The target was methylated-DNA--protein-cysteine methyltransferase from Pyrococcus furiosus.

Target sequence: MILEVRKFQVKNKAVYIGTLSEDKIFGIIFSIDEPEVIRHRIPTLINFLEKRLNKKLEIKEGNSGFSDVVFKTLIGKISNEEAAEFIEVSYLTKFERKLYIYLVENVKRGEVITYGELAKILNTSSRAVGAAVKRNPYPIIVPCHRVIGRKNPYLYTPKPEYKKFLLEVEGWTS

Starting minibinder sequence: QLSFDDEEFSYNSKTQKEFKKLVDIQKKAAQLIKEIYGLSEDEKENAFLDLQSWSYEKVEKLYKKLKKKKKKQ

The two are predicted to dock like this:
């Protein structure tokens, strides 16, 4: 797999975007103003993919160009649907595919959906939705940041400041 | 576009050892959380994901606190 990490400027912040890929994007990591966070997230993504693929990965640093696809999605130059053609989904569960496809196709830039609303649509629990959103290996392309809590938009969010930034870039305010 | 160019960020034998060390302590911490609170395997995975942005030192500090708490059970 190719590991690419690039730095971008978005609204006066340094956004670091990392991708693990072959012919498609297998996983995405990012950080905002925190280069150390991306270093900590790389090994977690590798571990996640090794478990899902049931094999040890050989990682090479390189220039895949896929960080630019993620960046263009972040700034709205391409749609989430266009960007989703570049992600590898073969290792996802049926539930994960259904949820992530729904988000890509139905929750547009500048819009949001609650965990409860999404759970009702998918005939599942809010807790199951929250878990799948948290483990999303394609942040930005699959717009998990658009899933919010009814009373607290940042419910179930490990880095609420990152979610806030992504929503603000898209023109959403609570 | 500005590139991120830093030798500490390079994927090499030194960074691979650091990555393994970090993932190992994250797994240990998540396992203790599962045992202390009676969590399912899925809930343990969620606890592990909460640690993904943490440094080794921060996770190690948490792990030591969790070990102490489990001993009191």
């Amino acid at each position: 797999m190719i590991l690419e990490v690039r730095k971008f400027q978005v609204k006066n912040k340094a956004v670091y975007i990392g991708t693990l890929s072959e012919d498609k994007i297998f996983g995405i990591i990012f950080s905002i103003d925190e280069p150390e966070v991306i270093r900590h997230r790389i090994p977690t993504l590798i571990n996640f993919l090794e478990k899902r693929l049931n094999k040890k990965l050989e990682i090479k640093e390189g220039n895949s160009g896929f960080s630019d696809v993620v960046f263009k999605t972040l700034i709205g130059k391409i749609s989430n649907e266009e960007a989703a053609e570049f992600i590898e989904v073969s290792y996802l569960t049926k539930f994960e595919r259904k949820l992530y496809i729904y988000l890509v196709e139905n929750v547009k830039r500048g819009e949001v959906i609650t965990y409860g609303e999404l759970a009702k649509i998918l005939n599942t629990s809010s807790r199951a939705v929250g878990a799948a959103v948290k483990r999303n290996p394609y942040p930005i392309i699959v717009p998990c940041h658009r899933v919010i809590g009814r009373k607290n938009p940042y419910l179930y969010t490990p880095k609420p400041e990152y979610k806030k930034f992504l929503l603000e870039v898209e023109g959403w305010t609570s | 576009q500005l590139s991120f160019d830093d030798e500490e960020f390079s994927y090499n034998s030194k960074t691979q050892k650091e990555f393994k060390k970090l993932v190992d302590i994250q797994k240990k911490a998540a396992q203790l959380i599962k045992e202390i609170y009676g969590l399912s395997e899925d809930e343990k995975e969620n606890a592990f994901l909460d640690l993904q942005s943490w440094s080794y030192e921060k996770v190690e500090k948490l792990y030591k606190k969790l070990k102490k708490k489990k001993k009191k059970q």

All structures were generated computationally, and the effects on binding were predicted from those interfaces rather than measured.

The first variant carried the binder changes Q1W, S10R, E45W and F48E, and was expected to reduce affinity relative to the starting design, which remained the reference. Binder F48 had rested against target T44 and N47, whereas the other three residues only grazed the target. Trading that ring for a charge may have been costly, but the variant could not be placed reliably and no change was isolated.

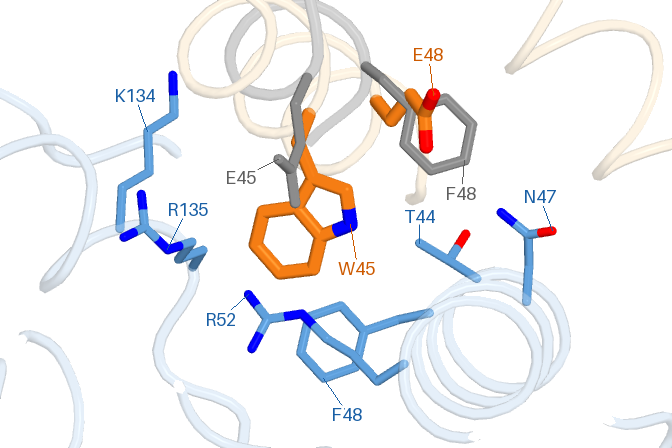
E45W and F48E near target T44, N47, F48 and R135, with old side chains in gray, new ones in orange and target residues in blue. Here and below, any dashes link polar atoms that lie close in one sampled model; the text counts only contacts that most of the models share.

S10T was predicted to leave affinity about the same and was not kept. The serine had only brushed target E61, while the threonine formed a backbone hydrogen bond with it. Elsewhere, binder E7 gained a salt bridge to target R39 and binder Q26 lost its hydrogen bond to target T44, so gains and losses may have balanced.

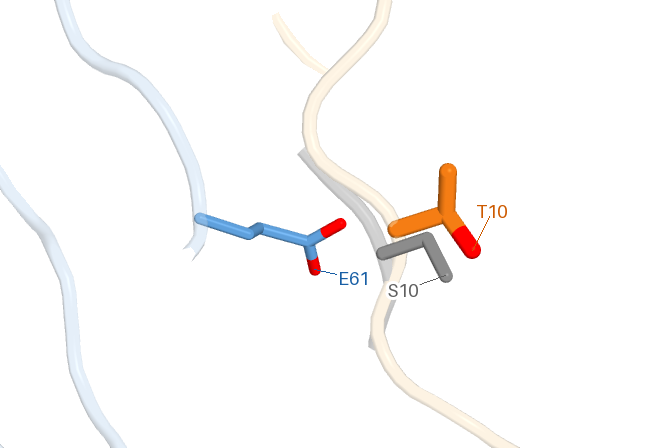
S10T beside target E61.

With Q52T, affinity was expected to fall. The glutamine had lain against target T44, and a short, branched threonine may have fitted there less well, although the new complex was too uncertain to confirm this.

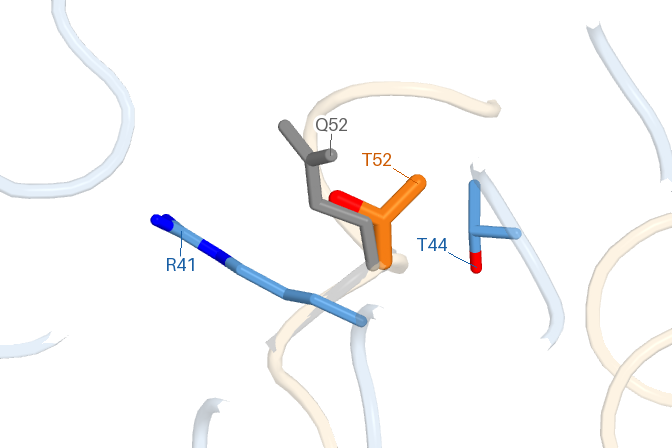
Q52T with target R41 and T44.

Together, Q1N, K27L, Q52N and W54M made little difference to predicted affinity. Leucine could not supply the side-chain hydrogen bond that binder K27 had offered target N47, and asparagine shortened the residue resting on target T44. No dependable pose emerged to explain the tolerance, and the reference stayed.

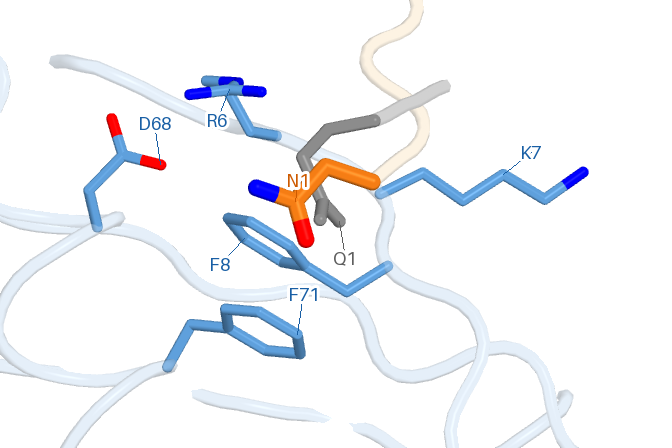
Q1N near target R6, K7 and F8.

S53A was expected to reduce affinity. The serine, in a binder loop, had made a backbone hydrogen bond with target H40 and a hydrogen bond to target R41. Removal of its hydroxyl was a plausible cause, though the alanine variant's contacts could not be established.

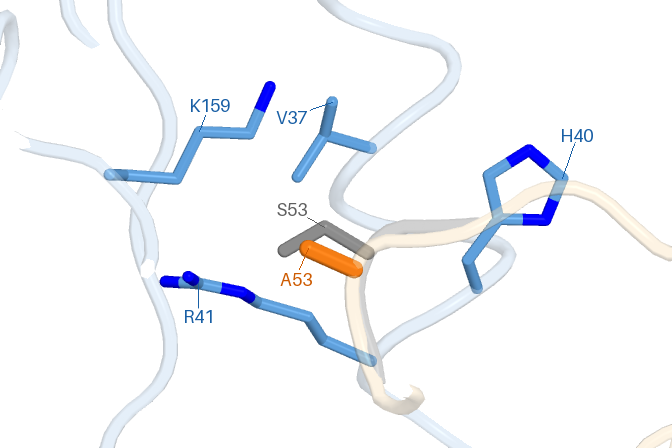
S53A among target V37, H40, R41 and K159.

The combination of E45D, N46D and L49W in the second helix was predicted to be roughly neutral and was set aside. Binder D45 formed a salt bridge with target K51, and D46 formed one with target K134, where the asparagine had touched target A131. W49 kept the leucine's contact with target R135 and also reached target T44 and F48. Binder Q26 lost its bond to target T44, but the contacts did not fully explain why so many additions achieved so little.

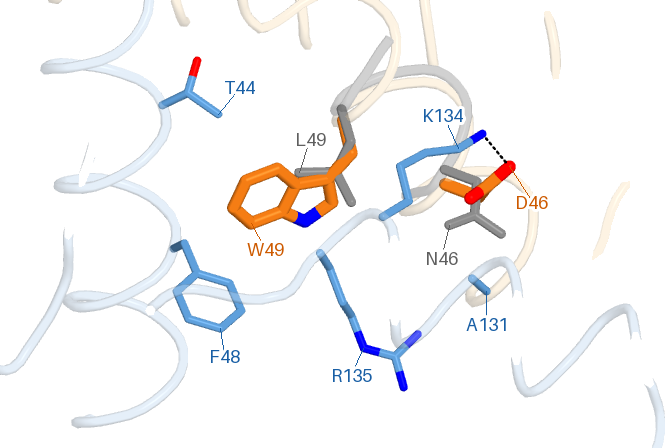
L49W and N46D with target T44, F48, A131, K134 and R135.

S3E probably reduced affinity, according to the prediction. This serine in the first strand had no lasting contact with the target, and the variant's placement was uncertain, so the cause remained unclear.

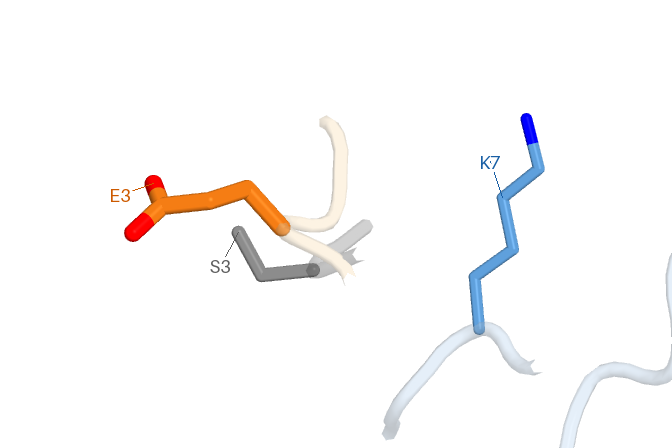
S3E near target K7.

A slight reduction in affinity was expected from W54H. The tryptophan had only skimmed target H40, which was consistent with a small effect, but there was no trustworthy picture of what the histidine did.

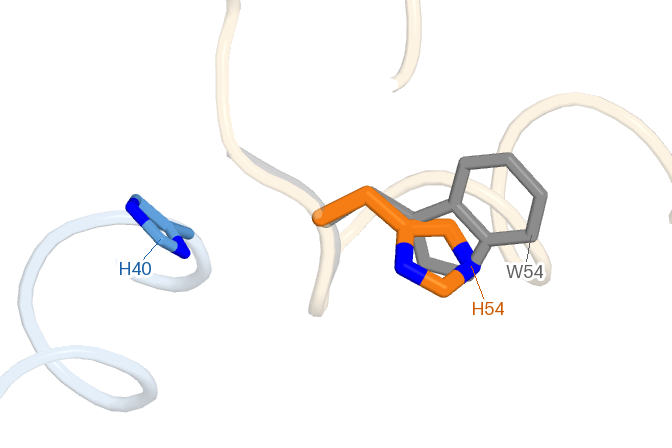
W54H beside target H40.

The variant with Y11M, S53T and W54Y was expected to reduce affinity. Binder Y11 had nestled against target L3, I46, I59 and E61, a largely hydrophobic patch suited to a broad ring. A flexible methionine may have covered it poorly, or the extra methyl of T53 may have disturbed the bonds to target H40 and R41. The uncertain model could not distinguish these possibilities.

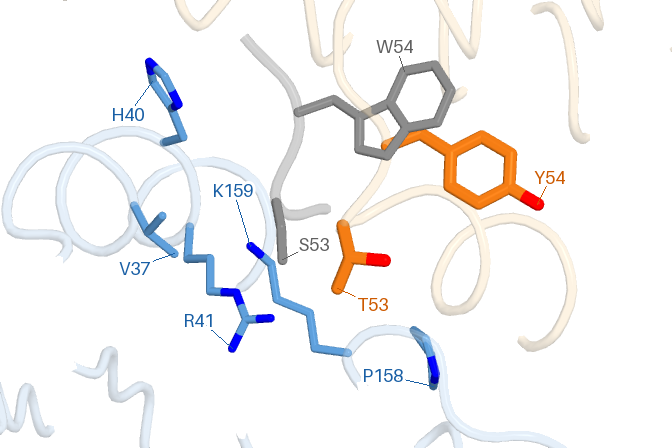
S53T and W54Y near target H40, R41, P158 and K159.

For S10Y, N46W and W54H, the prediction was reduced affinity. Binder N46 had sat against target A131, where tryptophan might have been too bulky, and W54H had already been mildly unfavorable alone. With no settled binding arrangement, crowding remained a conjecture.

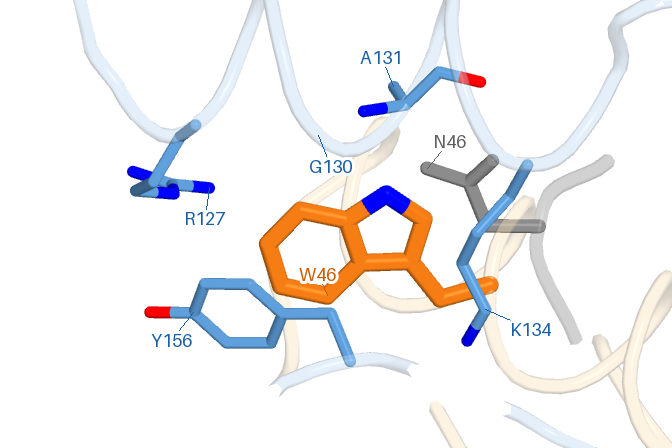
N46W among target R127, G130, A131, K134 and Y156.

S10T, L49W and Q52D were together expected to enhance affinity, and this variant became the reference. D52 kept the glutamine's contact with target T44 and added a salt bridge to target R41, which lost its hydrogen bond to binder S53. W49 extended beyond target R135 to target T44, F48 and K134, and T10 made a backbone hydrogen bond with target E61. Since S10T and L49W had each appeared in neutral variants, the new charge pair was a likely contributor, though it may have needed the other changes.

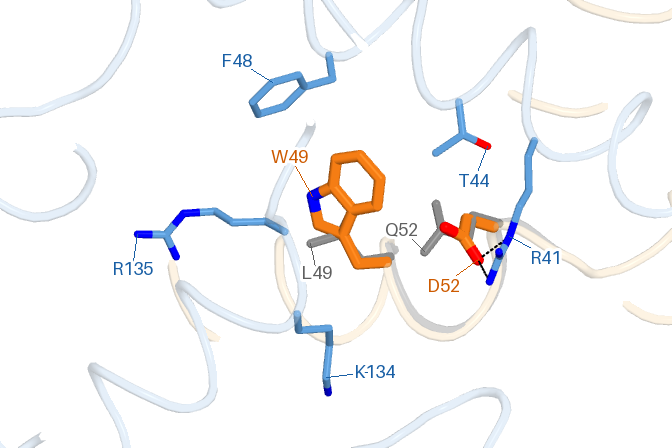
L49W and Q52D with target R41, T44, F48, K134 and R135.

Adding Q1N, Q26R, N46D and K71A was expected to enhance affinity greatly, and all four were carried into the new reference. R26 retained the hydrogen bond to target T44 and also reached the backbone of target H40, as a long side chain with several donors can. D46 exchanged contact with target A131 for a salt bridge to target R135, which binder D42 now engaged too. Neither N1 nor A71 held a steady contact, so positions 26 and 46 offered the more direct explanations, although neither was tested alone here.

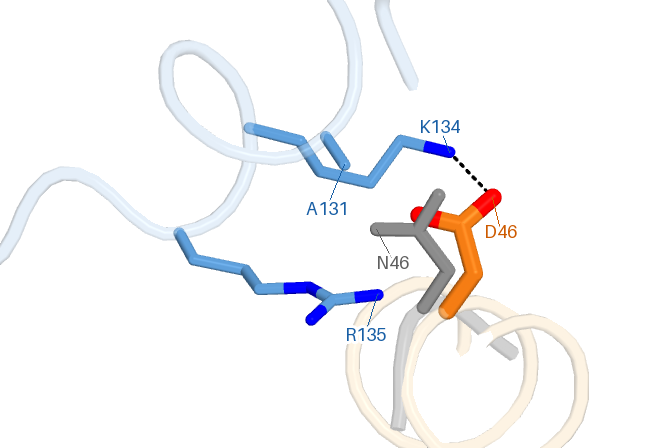
N46D with target A131, K134 and R135.

A large reduction in affinity was predicted for D5E, E8G, E45D and S53D. D53 kept the backbone bond with target H40 and added salt bridges to target R41 and K159, while D45 left target R135 to pair with target K51. However, binder Y11 and F19 both lost contact with target I46, and binder D42 lost its salt bridge to target R135. Glycine may also have loosened the second strand. The new charge pairs apparently did not make up for what was disturbed.

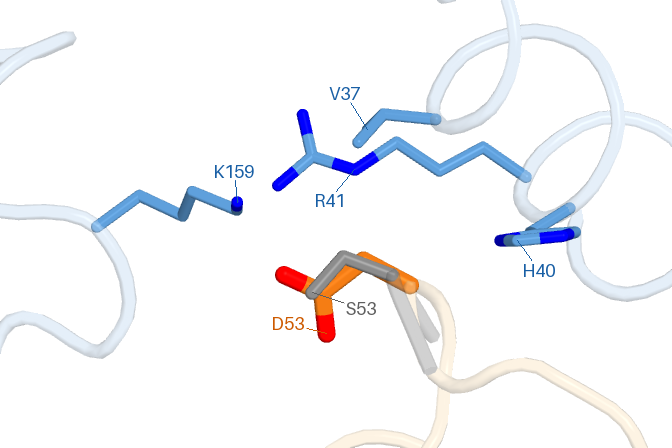
S53D among target V37, H40, R41 and K159.

L2I, Y11F, F19L and D42E were expected to reduce affinity sharply. Binder F19 had covered target I42, P43 and I46, of which the smaller leucine reached only P43. F11 kept the backbone bond to target E61 but shifted from target I46 toward L3 and I42, and binder F9 lost its hold on target I42. This disrupted hydrophobic packing may have outweighed both the new contacts of I2 with target L3, V5 and E61 and the added salt bridge from E42 to target R127.

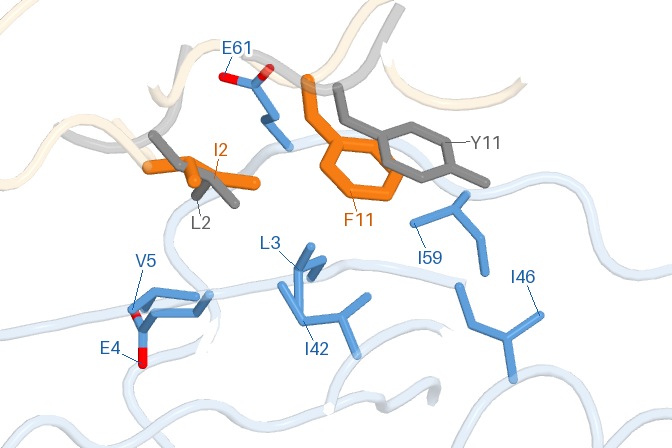
Y11F and L2I with target L3, V5, I42, I46, I59 and E61.

The reversion D46N left predicted affinity essentially unchanged, and the reference kept D46. Asparagine replaced the salt bridge to target R135 with a hydrogen bond and leaned on target K134. The charge at this position therefore seemed dispensable, which pointed indirectly to R26 as a source of the earlier large gain.

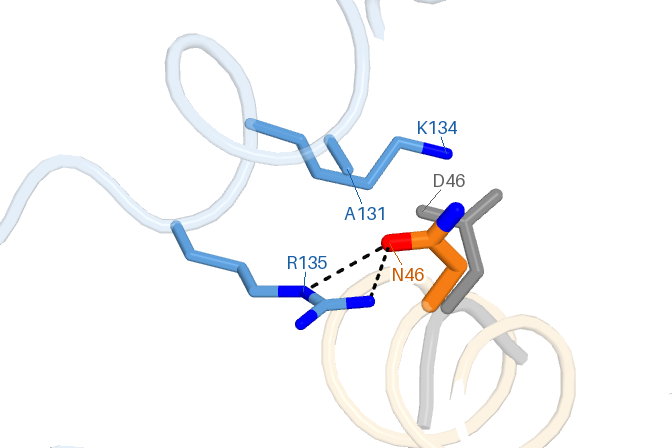
D46N near target A131, K134 and R135.

No appreciable shift in affinity was expected from L2K, which was not retained. The leucine had lacked a consistent partner, whereas the lysine made a backbone hydrogen bond with target Y16, and binder S3 settled against target K7 and Y16. These additions near the end of the chain seemed to count for little.

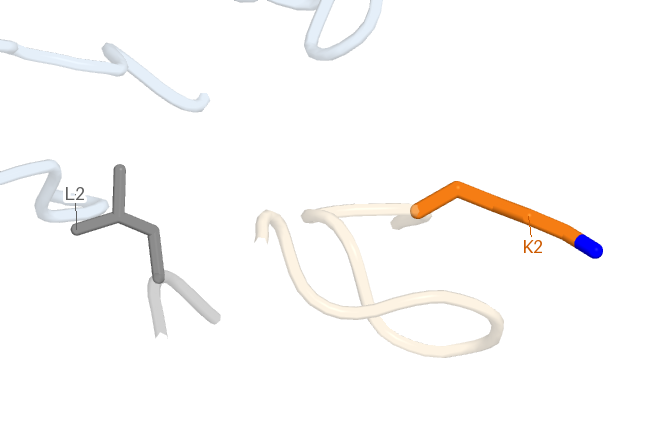
L2K, with the old binder laid onto the new pose and no target residue close enough to be drawn.

N1H was expected to enhance affinity and joined the reference. The asparagine had made no stable contact, and the histidine itself only brushed target E61. Further along, binder D5 gained packing and a hydrogen bond with target Y16, and binder E7 came against target P35. The benefit belonged to this single change but was probably indirect, through better seating of the opening strands.

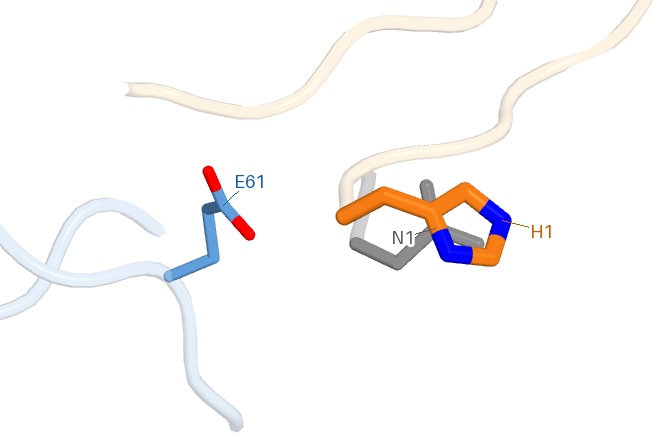
N1H near target E61.

With L2V, E7R and D52Q, predicted affinity declined. Q52 still touched target T44 and bonded to the backbone of target R41, but the salt bridge was gone. Binder residue 7 left target P35 and E36 and brought a positive charge close to target R6, while residue 2 moved from target L3 and E61 to target R39. Binder D5 also lost target Y16. The missing charge pair, the displaced strands or both could have been responsible.

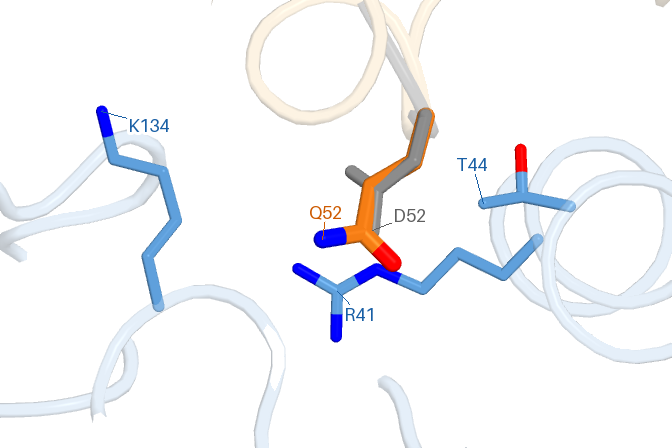
D52Q with target R41, T44 and K134.

Y11V, E43L and S53N were expected to reduce affinity substantially. Binder Y11 had lain on target I46 and I59, binder E43 had touched target R127, and binder S53 had made its backbone bond with target H40. Valine may have been too small for the hydrophobic patch, but the variant gave no credible pose and any of the three changes could have contributed.

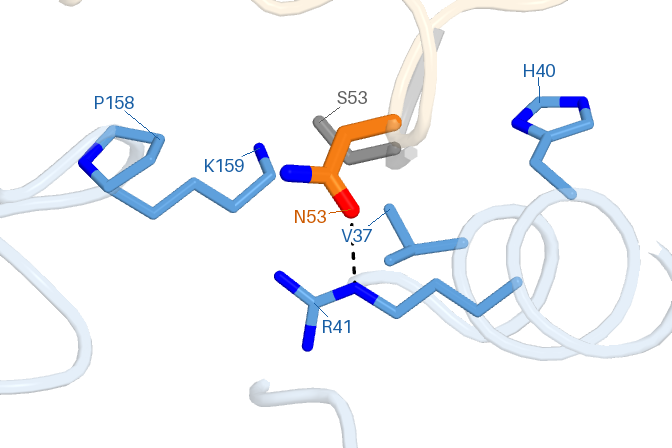
S53N among target V37, H40, R41, P158 and K159.

The best design overall was the reference established by N1H. It differed from the start by Q1H, S10T, Q26R, N46D, L49W, Q52D and K71A, which together were expected to enhance affinity greatly, and its interface was modelled with confidence.

Final sequence: HLSFDDEEFTYNSKTQKEFKKLVDIRKKAAQLIKEIYGLSEDEKEDAFWDLDSWSYEKVEKLYKKLKKKKAKQ

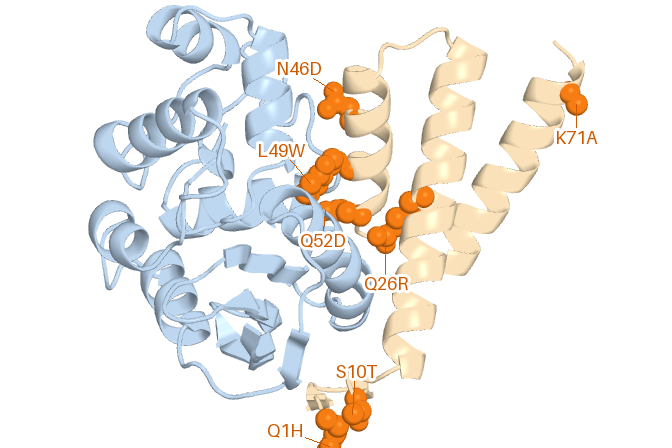
The whole final complex, with the target in pale blue, the binder in pale orange and the side chains that differ from the start as orange spheres.

The predictions favored a binder that laid aromatic rings on the target's hydrophobic surface: F4 on target V5, Y16, P35 and I38, F9 on target R39 and I42, Y11 on target I46 and I59, and F19 on target I42 and P43. Binder F4 and F9 were never varied, so their importance rested on contacts alone. Histidine was preferred to asparagine at binder position 1, apparently because it helped binder D5 and E7 engage the target.

In the helices, the favored set had a long hydrogen-bond donor at binder position 26 for target H40 and T44, a large aromatic at 49 spanning target T44, F48, K134 and R135, and a short acid at 52 facing target R41. Each arrived with other changes. Binder D42, D46 and D50 met the basic patch of target R127, K134 and R135, although asparagine served about as well at 46.

The predictions argued for keeping serine at binder position 53, since every variant that replaced it fared worse, with only alanine tested alone. They also disfavored threonine at 52 and, on evidence from combined changes only, replacing binder Y11 or F19. Extra salt bridges were not enough for a predicted gain in affinity when the aromatic packing around target I42 and I46 was disturbed.